Mutating a minibinder against a pseudaminic acid biosynthesis N-acetyltransferase

The target, an enzyme from Bacteroidota, has this sequence: MSLSMYPKKEFFLHNLSQLSIEGFSWEVIDNSHSNFILKWRNNPNNLKFFDNQKVLTLNDQIDFLNNYNKLDRIDLILKKEDIPIGVFNIKNLGTMPEYGALIGDELYRGKGIGLLAKNSILDYWFNVLDETIIYVKNKRINKKVIESNLRLGFGFYDEDDEYVILSLDKETYNTSK

The starting binder, 77 residues long, has this one: KTKLEELVDKYIGDFPELREAFKEALKDVTTFEELMEAIKEVVKKHGRSQFRYISKLKKKLIEVFLGDLSGDYNFID

Modelled complex:
């Protein structure tokens, strides 16, 4: 990996077994997921929740993946019975790490799967990678996600008229889990 | 005034010390690897106190070099 900002990225990408959720599997993002990602990312019902609301092309996704190893982020696909259902990431590794997620398959929304995945990733982040802090950036309109993050122990960090930024440190996570 | 300097002024112009640190760090940047190292060094020296502004700036700086942010998934269901 040519990006020296976060040397633990290679370890994380090759050691997914500790992200276990019974009945599901995890994969690192690759081209086999691209058509699912485009479907999810370009769904008009989802676009209002993204910073970048541009409709993406397959070439956009391929260009992202061709540069992926240079990027300071980790992106994982959650699968059920070998079918991709969502994408989960931590961006800004080594500087201002930020968790994000999208449950793309509507059959799995509202069933607690997002929370299970988030808890699994947070535990790996804090206790396997021994990282100390993580952020979420939520649009203010996404009140249920903000409330869910507060229940997990995230606390207020910053805000503006469109976004709320919450943070969670390792000690708080481990005390409240 | 370079495109990178324009972005620095636009997104963190109200923070003079941070603005000048970014301008100096980005002065001779021509590759993506140089960009990422410059950002890391500024954040290392100046901390995370302006998280939301640095985050916006970083995203725009990366777009100059790569043009692709399709993996930005901030939605949690």
């Amino acid at each position: 990996m040519s990006l020296s900002m976060y040397p633990k990225k290679e370890f994380f990408l090759h050691n997914l077994s500790q992200l276990s959720i019974e009945g599901f599997s995890w994969e690192v993002i690759d081209n086999s997921h691209s058509n699912f990602i485009l479907k999810w990312r370009n769904n008009p019902n989802n676009l209002k929740f993204f910073d970048n609301q541009k409709v993406l092309t397959l070439n956009d996704q391929i260009d992202f993946l061709n540069n992926y190893n240079k990027l300071d982020r980790i992106d994982l696909i959650l699968k059920k019975e070998d079918i991709p259902i969502g994408v989960f990431n931590i961006k800004n590794l080594g500087t201002m790490p930020e968790y994000g997620a999208l449950i793309g398959d509507e059959l799995y929304r509202g069933k607690g799967i997002g929370l299970l995945a988030k808890n699994s990733i947070l535990d790996y982040w804090f206790n396997v990678l021994d990282e100390t802090i993580i952020y979420v950036k939520n649009k203010r309109i996404n009140k249920k996600v903000i409330e869910s993050n507060l229940r997990l122990g995230f606390g207020f960090y910053d805000e503006d008229d469109e976004y709320v930024i919450l943070s969670l440190d390792k000690e708080t996570y481990n005390t409240s889990k | 005034k370079t495109k990178l300097e324009e972005l620095v002024d636009k997104y963190i112009g109200d923070f003079p010390e941070l603005r000048e640190a970014f301008k100096e760090a980005l002065k001779d940047v021509t590759t993506f690897e140089e960009l990422m190292e410059a950002i890391k060094e500024v954040v290392k020296k100046h901390g995370r106190s302006q998280f939301r502004y640095i985050s916006k700036l970083k995203k725009k700086l990366i777009e100059v070099f790569l043009g692709d942010l399709s993996g930005d998934y901030n939605f949690i269901d």

The binder's helix 3 lies against target Lys70, Asp72 and Thr95. Binder Arg48 and the start of helix 4 cover a patch formed by target Met96, Tyr135, Tyr157 and Ile165, beside the acidic Asp158, Glu159 and Asp160. The binder's tail runs along the target strand bearing Ala101 and Leu102.

All structures and effects described here come from computational prediction and may not reflect real binding. Each design mutates the binder and is compared with the incumbent, the best design so far.

The first design changes Phe75 to Tyr, and its predicted affinity is essentially unaltered. In the tail, Phe75 rests against target Phe49 and Leu102 and forms backbone hydrogen bonds with Ala101 and Leu102. Tyr lies against target Tyr99, Gly100 and Ala101 instead, its backbone bonded to Asn142. One arrangement seems about as good as the other, and Phe stays.

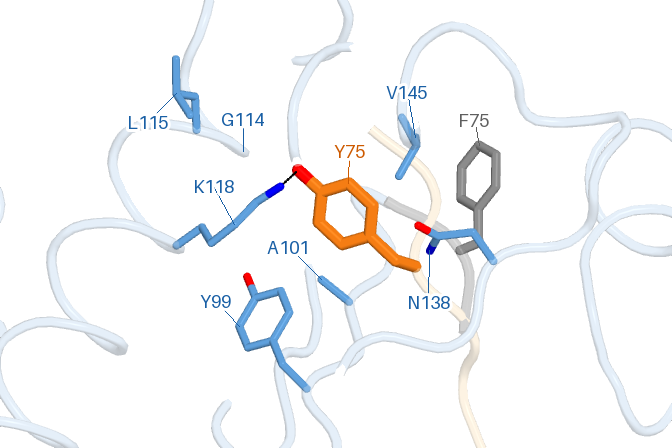
Phe75 to Tyr near target Tyr99, Ala101 and Val145, with the old side chain gray, the new one orange and target residues blue. Dashes in these pictures mark polar contacts in a single prediction; the discussion ignores those that don't recur across predictions.

The predicted effect of Glu33 to Gln with Arg52 to Lys is much weaker binding. Glu33, in helix 3, only grazes target Lys70, while Arg52, in helix 4, forms a salt bridge with target Asp158 and a hydrogen bond to the Glu159 backbone. The variant cannot be placed reliably on the target, so its contacts offer no explanation.

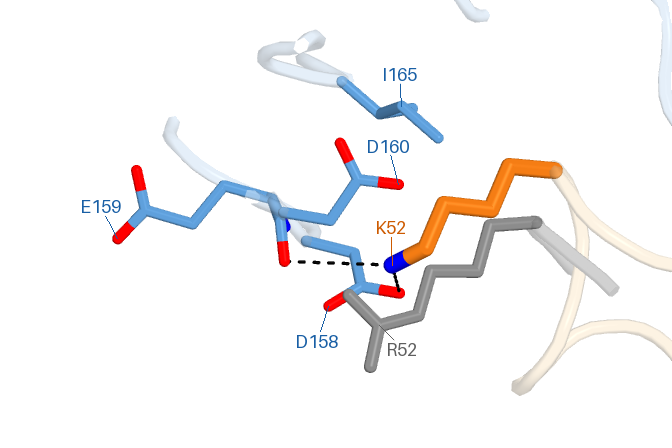
Arg52 to Lys, with target Asp158, Glu159, Asp160 and Ile165.

Phe75 to Met is predicted to leave binding about as it is. Met loses the ring's contacts with target Phe49 and Leu102, but its backbone still bonds to Ala101 and now also to Asn142. An aromatic ring appears dispensable here.

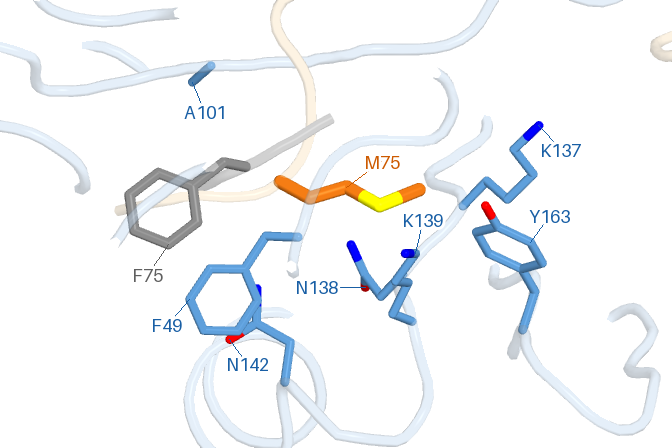
Phe75 to Met, with target Phe49, Ala101 and Asn142.

Phe51 to Tyr with Arg52 to Leu is expected to be highly beneficial for binding. Tyr51 keeps the ring against target Met96, Tyr135, Tyr157 and Ile165 and adds a hydrogen bond to Glu98. Leu52 gives up the Asp158 salt bridge and settles against target Glu159, Asp160 and Ile165, while binder Arg48 gains a hydrogen bond to Tyr135. Covering nonpolar surface may be worth more than an exposed ion pair, though this design cannot divide the credit. It becomes the incumbent.

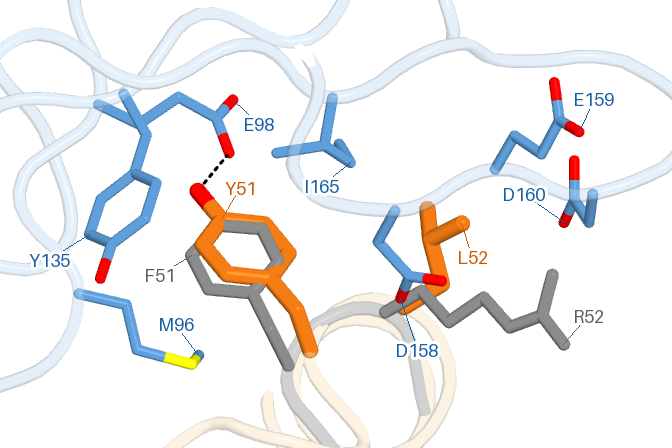
Phe51 to Tyr and Arg52 to Leu, with target Met96, Glu98, Tyr135, Asp160 and Ile165.

Benchmarked against that incumbent, Tyr51 to Arg with Gly71 to Leu ranks far lower for predicted binding. Arg51 bonds to the backbone of target Thr95 but loses Glu98, Tyr157 and Ile165. Leu71, in the tail, adds contacts with target Leu56, Gln61 and Phe64, while helix 3 loses its contacts with Thr95. Either removing the ring or replacing a flexible glycine could be responsible.

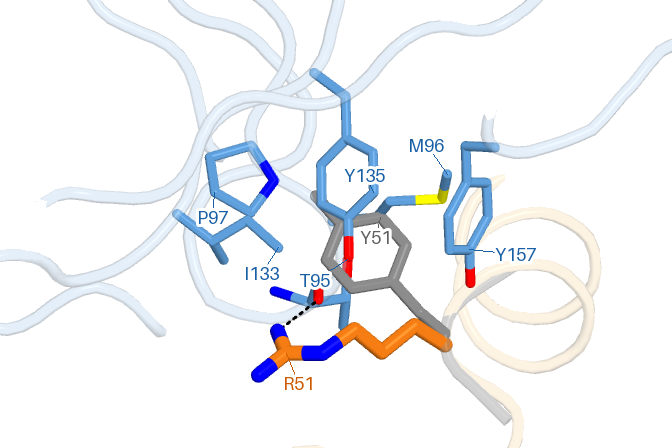
Tyr51 to Arg near target Thr95, Met96, Tyr135 and Tyr157, with the old binder laid onto the new pose.

With Lys58 to Asp and Phe75 to Asp, predicted affinity is severely compromised. Lys58, in helix 4, forms a salt bridge with target Asp72 and a hydrogen bond with Asn92; Asp58 holds no lasting contact. Asp75 moves from target Phe49, Phe50 and Leu102 to Tyr99 and Val145. Reversing a charge that faces an aspartate is a plausible cause, although both mutations are present.

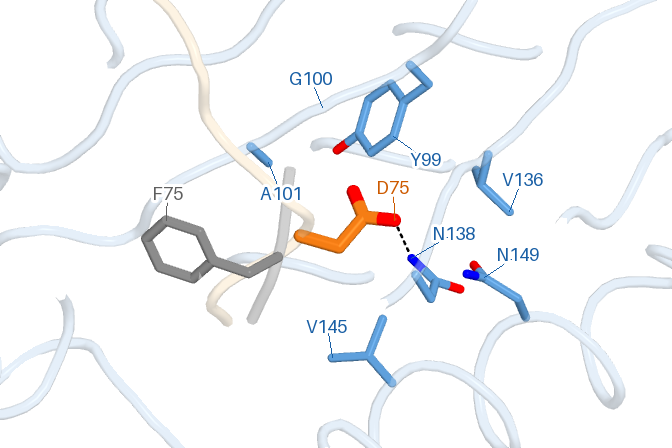
Phe75 to Asp, with target Tyr99, Ala101 and Val145.

The expected effect of Gln50 to Lys is stronger binding. Both side chains, in the loop before helix 4, only brush target Asp158. Elsewhere, binder Arg48 gains contact with target Tyr157, and binder Ile76 with target Tyr99. A positive charge near the acidic stretch may help at a distance, but no direct contact explains the result. Lys50 joins Tyr51 and Leu52 in the new incumbent.

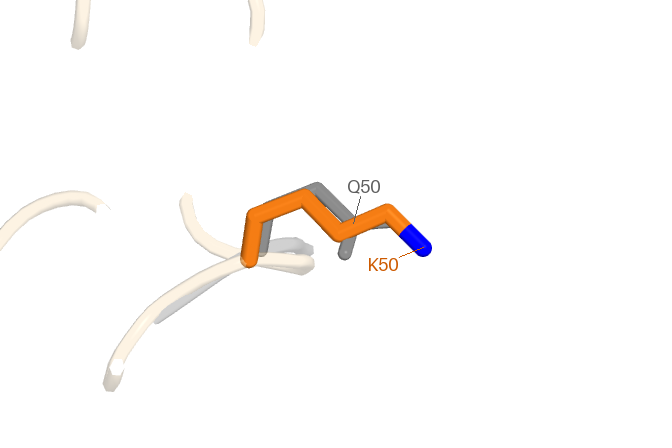
Gln50 to Lys, with no target residue close enough to be drawn.

Tyr51 to Trp with Phe75 to Asp is expected to leave binding roughly unchanged. Trp51 lies against target Asn92, Thr95 and Met96, giving up the Glu98 hydrogen bond and the rest of the patch. Asp75 trades the phenylalanine's contacts for target Gly100 and Asn142. The Glu98 bond therefore seems nonessential, and the tolerance of Asp75 here casts more suspicion on Lys58 to Asp earlier. The incumbent stays.

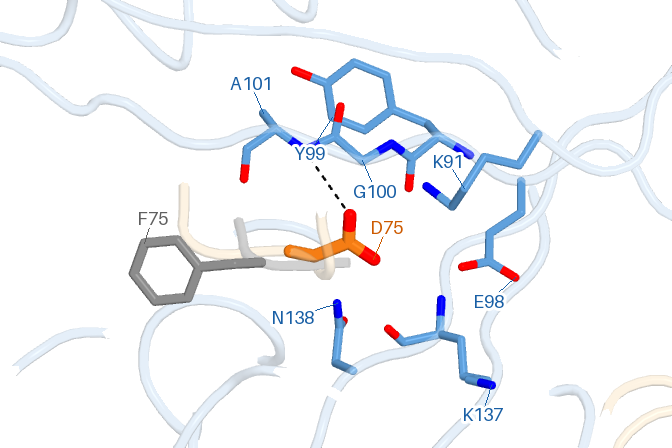
Phe75 to Asp, with target Tyr99, Gly100 and Ala101.

Val43 to His is predicted to be strongly detrimental to binding. Val43, in helix 3, touches target Thr95, and the larger His reaches Met96 as well. Meanwhile binder Arg48 loses its hydrogen bond to target Tyr135 and its packing against Tyr135 and Tyr157. The imidazole probably crowds this corner, so a gained contact can come at a neighbor's expense.

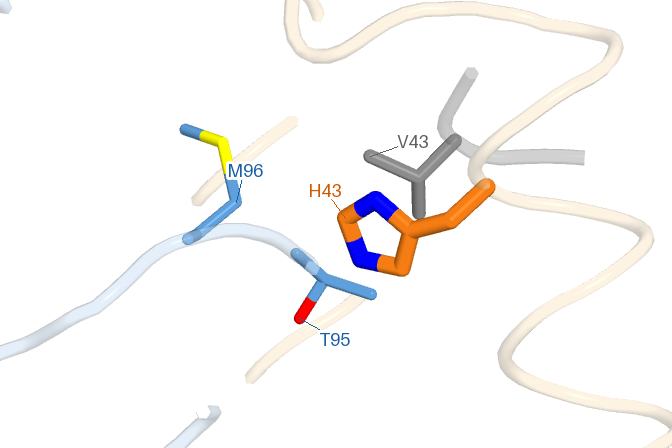
Val43 to His, with target Thr95 and Met96.

Against the incumbent, Leu66 to His with Phe75 to Ile ranks far lower for predicted binding. His66, in helix 4, keeps the contact with target Asn67 and adds a hydrogen bond to it. Ile75 retains most of the phenylalanine's partners. Binder Asp68 loses its salt bridge to target Lys54, and binder Tyr51 its bond to the Met96 backbone. The mutated residues' own contacts do not explain so large a drop.

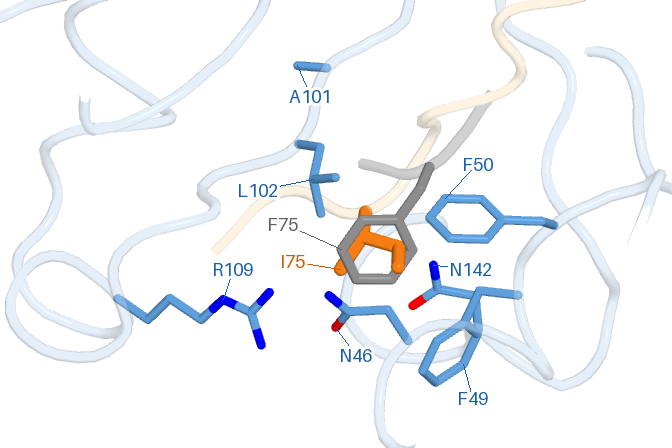
Phe75 to Ile, with target Asn46, Phe49, Phe50 and Leu102.

For Phe32 to Gln with Asp77 to Trp, predicted affinity is badly compromised. Phe32, in helix 3, leans on target Lys70, and the terminal Asp77 forms a salt bridge with target Arg109. Gln removes a ring and Trp a charge, but no trustworthy bound structure emerges to show which matters.

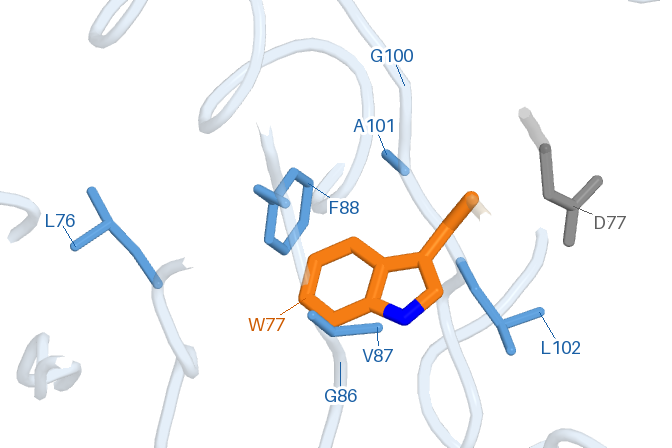
Asp77 to Trp near target Val87, Ala101 and Leu102, with the variant laid onto the earlier design's pose.

The modelled effect of Leu69 to Arg with Asp77 to Pro is weaker binding. Arg69, in the tail, swaps nonpolar contacts with target Phe64 and Leu71 for salt bridges to Asp60 and Asp63. Pro77 loses target Arg109 and finds no steady partner. The binder shifts, and its Phe75 loses the backbone bond to target Ala101. The new ion pairs apparently do not compensate.

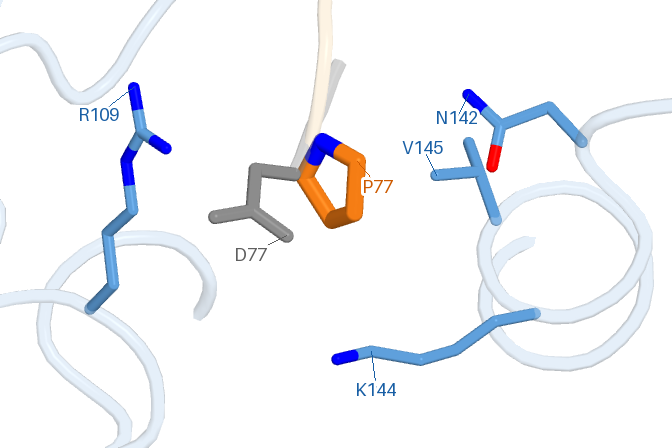
Asp77 to Pro, with target Arg109, Asn142 and Val145.

Phe75 to Trp with Ile76 to Tyr is predicted to weaken binding. Ile76 nestles among target Tyr99, Gly100, Lys118 and Val145, with backbone bonds to Ala101 and Asn142. Tyr76 keeps none of these, and Trp75 only skims target Arg41 and Phe50. Two enlarged side chains may be more than this stretch can accommodate.

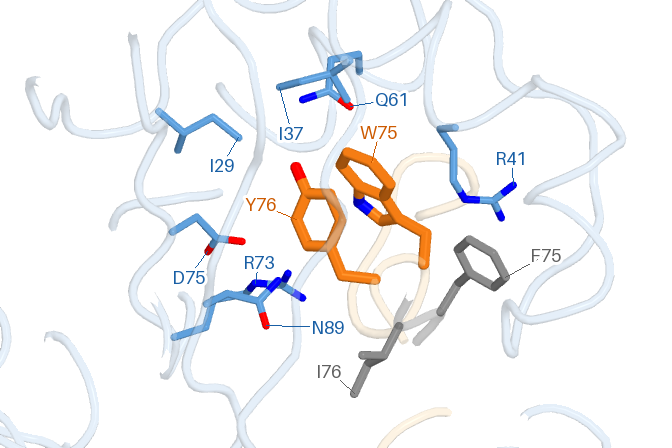
Phe75 to Trp and Ile76 to Tyr near target Ile37, Arg41 and Arg73, with the old binder laid onto the new pose.

Leu52 to Met with Leu69 to Val is expected to be neutral for binding. Met52 preserves the leucine's contacts with target Lys137, Asp160, Tyr163 and Ile165, as befits a similar nonpolar side chain. The shorter Val69 hardly reaches target Phe64 and Leu71, which suggests that those contacts contribute little. The incumbent is kept.

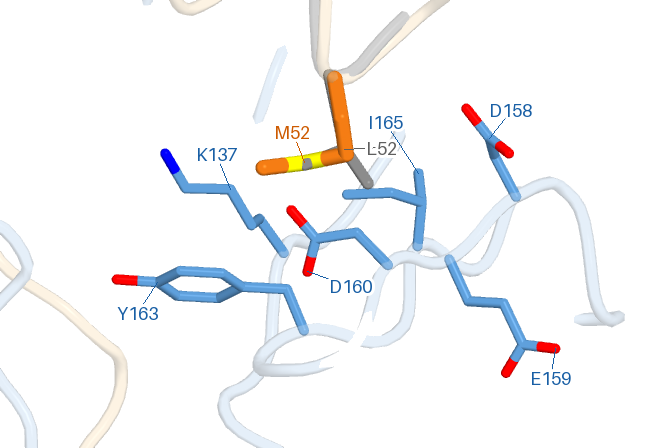
Leu52 to Met, with target Lys137, Asp160, Tyr163 and Ile165.

Benchmarked against the incumbent, Arg48 to Ala with Lys56 to Arg ranks far lower for predicted binding. Arg48 lies across target Met96, Tyr135 and Tyr157 and hydrogen bonds with Thr95, Tyr135 and Tyr157; Lys56 pairs with target Asp160. The variant's placement is too uncertain to interpret. Since Arg56 keeps its charge, truncating Arg48 is the likelier cause, though it is not tested alone.

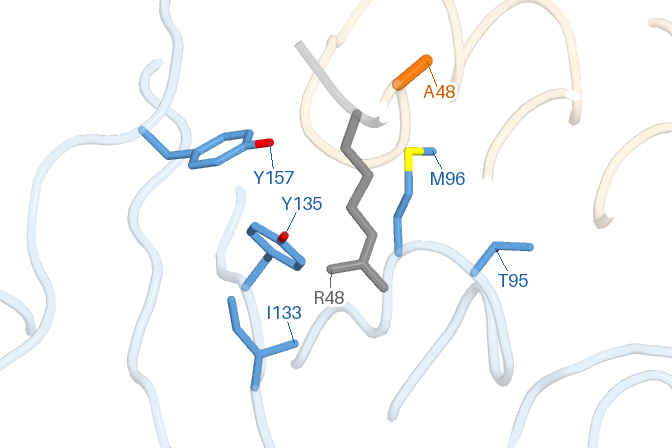
Arg48 to Ala near target Thr95, Met96, Tyr135 and Tyr157, with the variant laid onto the earlier design's pose.

For Asp72 to Glu, predicted affinity is about unaltered. Binder Asp72 sits close to the like charge of target Asp51. Glu avoids that encounter and just reaches target Arg73, but neighboring tail residues lose contacts with target Val87, Phe49 and Tyr99. The effects may cancel, and Asp stays.

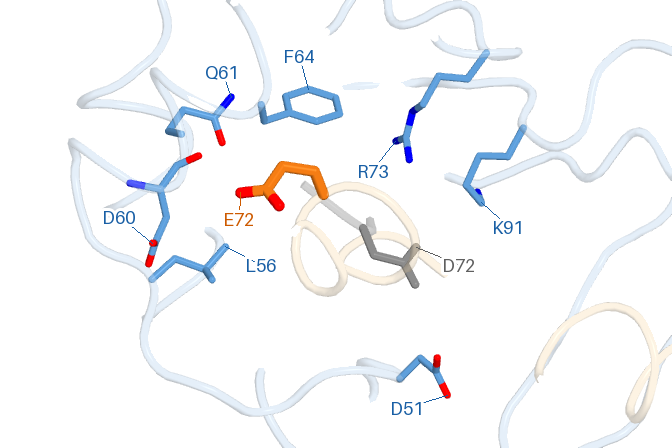
Asp72 to Glu, with target Asp51, Arg73 and Lys91.

The predicted effect of Leu52 to Arg is much weaker binding. Arg recovers the salt bridge with target Asp158 but abandons Lys137, Tyr163 and Ile165. Binder Tyr51 also loses its contact with target Tyr157 and its bond to the Met96 backbone. This reversion isolates position 52: with Lys50 and Tyr51 present, nonpolar packing appears to serve much better than the ion pair.

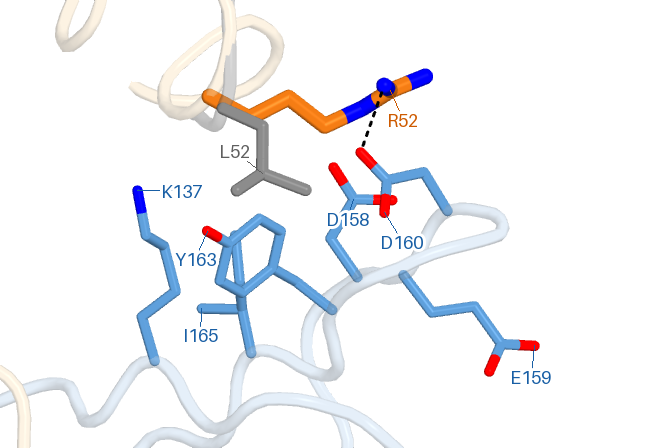
Leu52 to Arg, with target Lys137, Asp158, Tyr163 and Ile165.

The best design carries Gln50 to Lys, Phe51 to Tyr and Arg52 to Leu. It is predicted to bind far better than the starting binder, with a confidently modelled interface, and has this sequence: KTKLEELVDKYIGDFPELREAFKEALKDVTTFEELMEAIKEVVKKHGRSKYLYISKLKKKLIEVFLGDLSGDYNFID

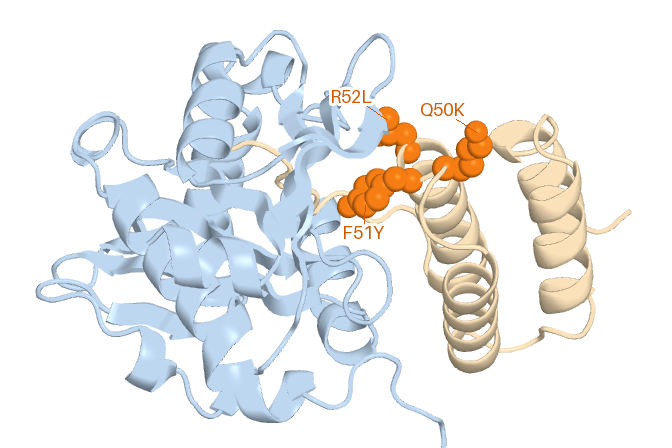
The final complex, with the target pale blue, the binder pale orange and the side chains that differ from the start as orange spheres.

The predictions favor a binder anchored around the start of helix 4. Position 52 wants a nonpolar side chain, Leu or perhaps Met, against target Tyr163 and Ile165, despite the acidic residues nearby. Position 51 appears to suit an aromatic ring against target Met96. Lys is preferred over Gln at 50, and the compact Val over His at 43, where it seems to leave Arg48 free to engage target Tyr135.

Less certainly, because the evidence comes from paired mutations, they favor keeping Arg48, Lys58 opposite target Asp72, Ile76 along the target strand and Asp77 beside target Arg109. Position 75 is comparatively permissive, accepting Phe, Tyr or Met. The things to avoid are trading nonpolar packing for salt bridges, adding bulk beside target Thr95 and Met96, and enlarging positions 75 and 76 together.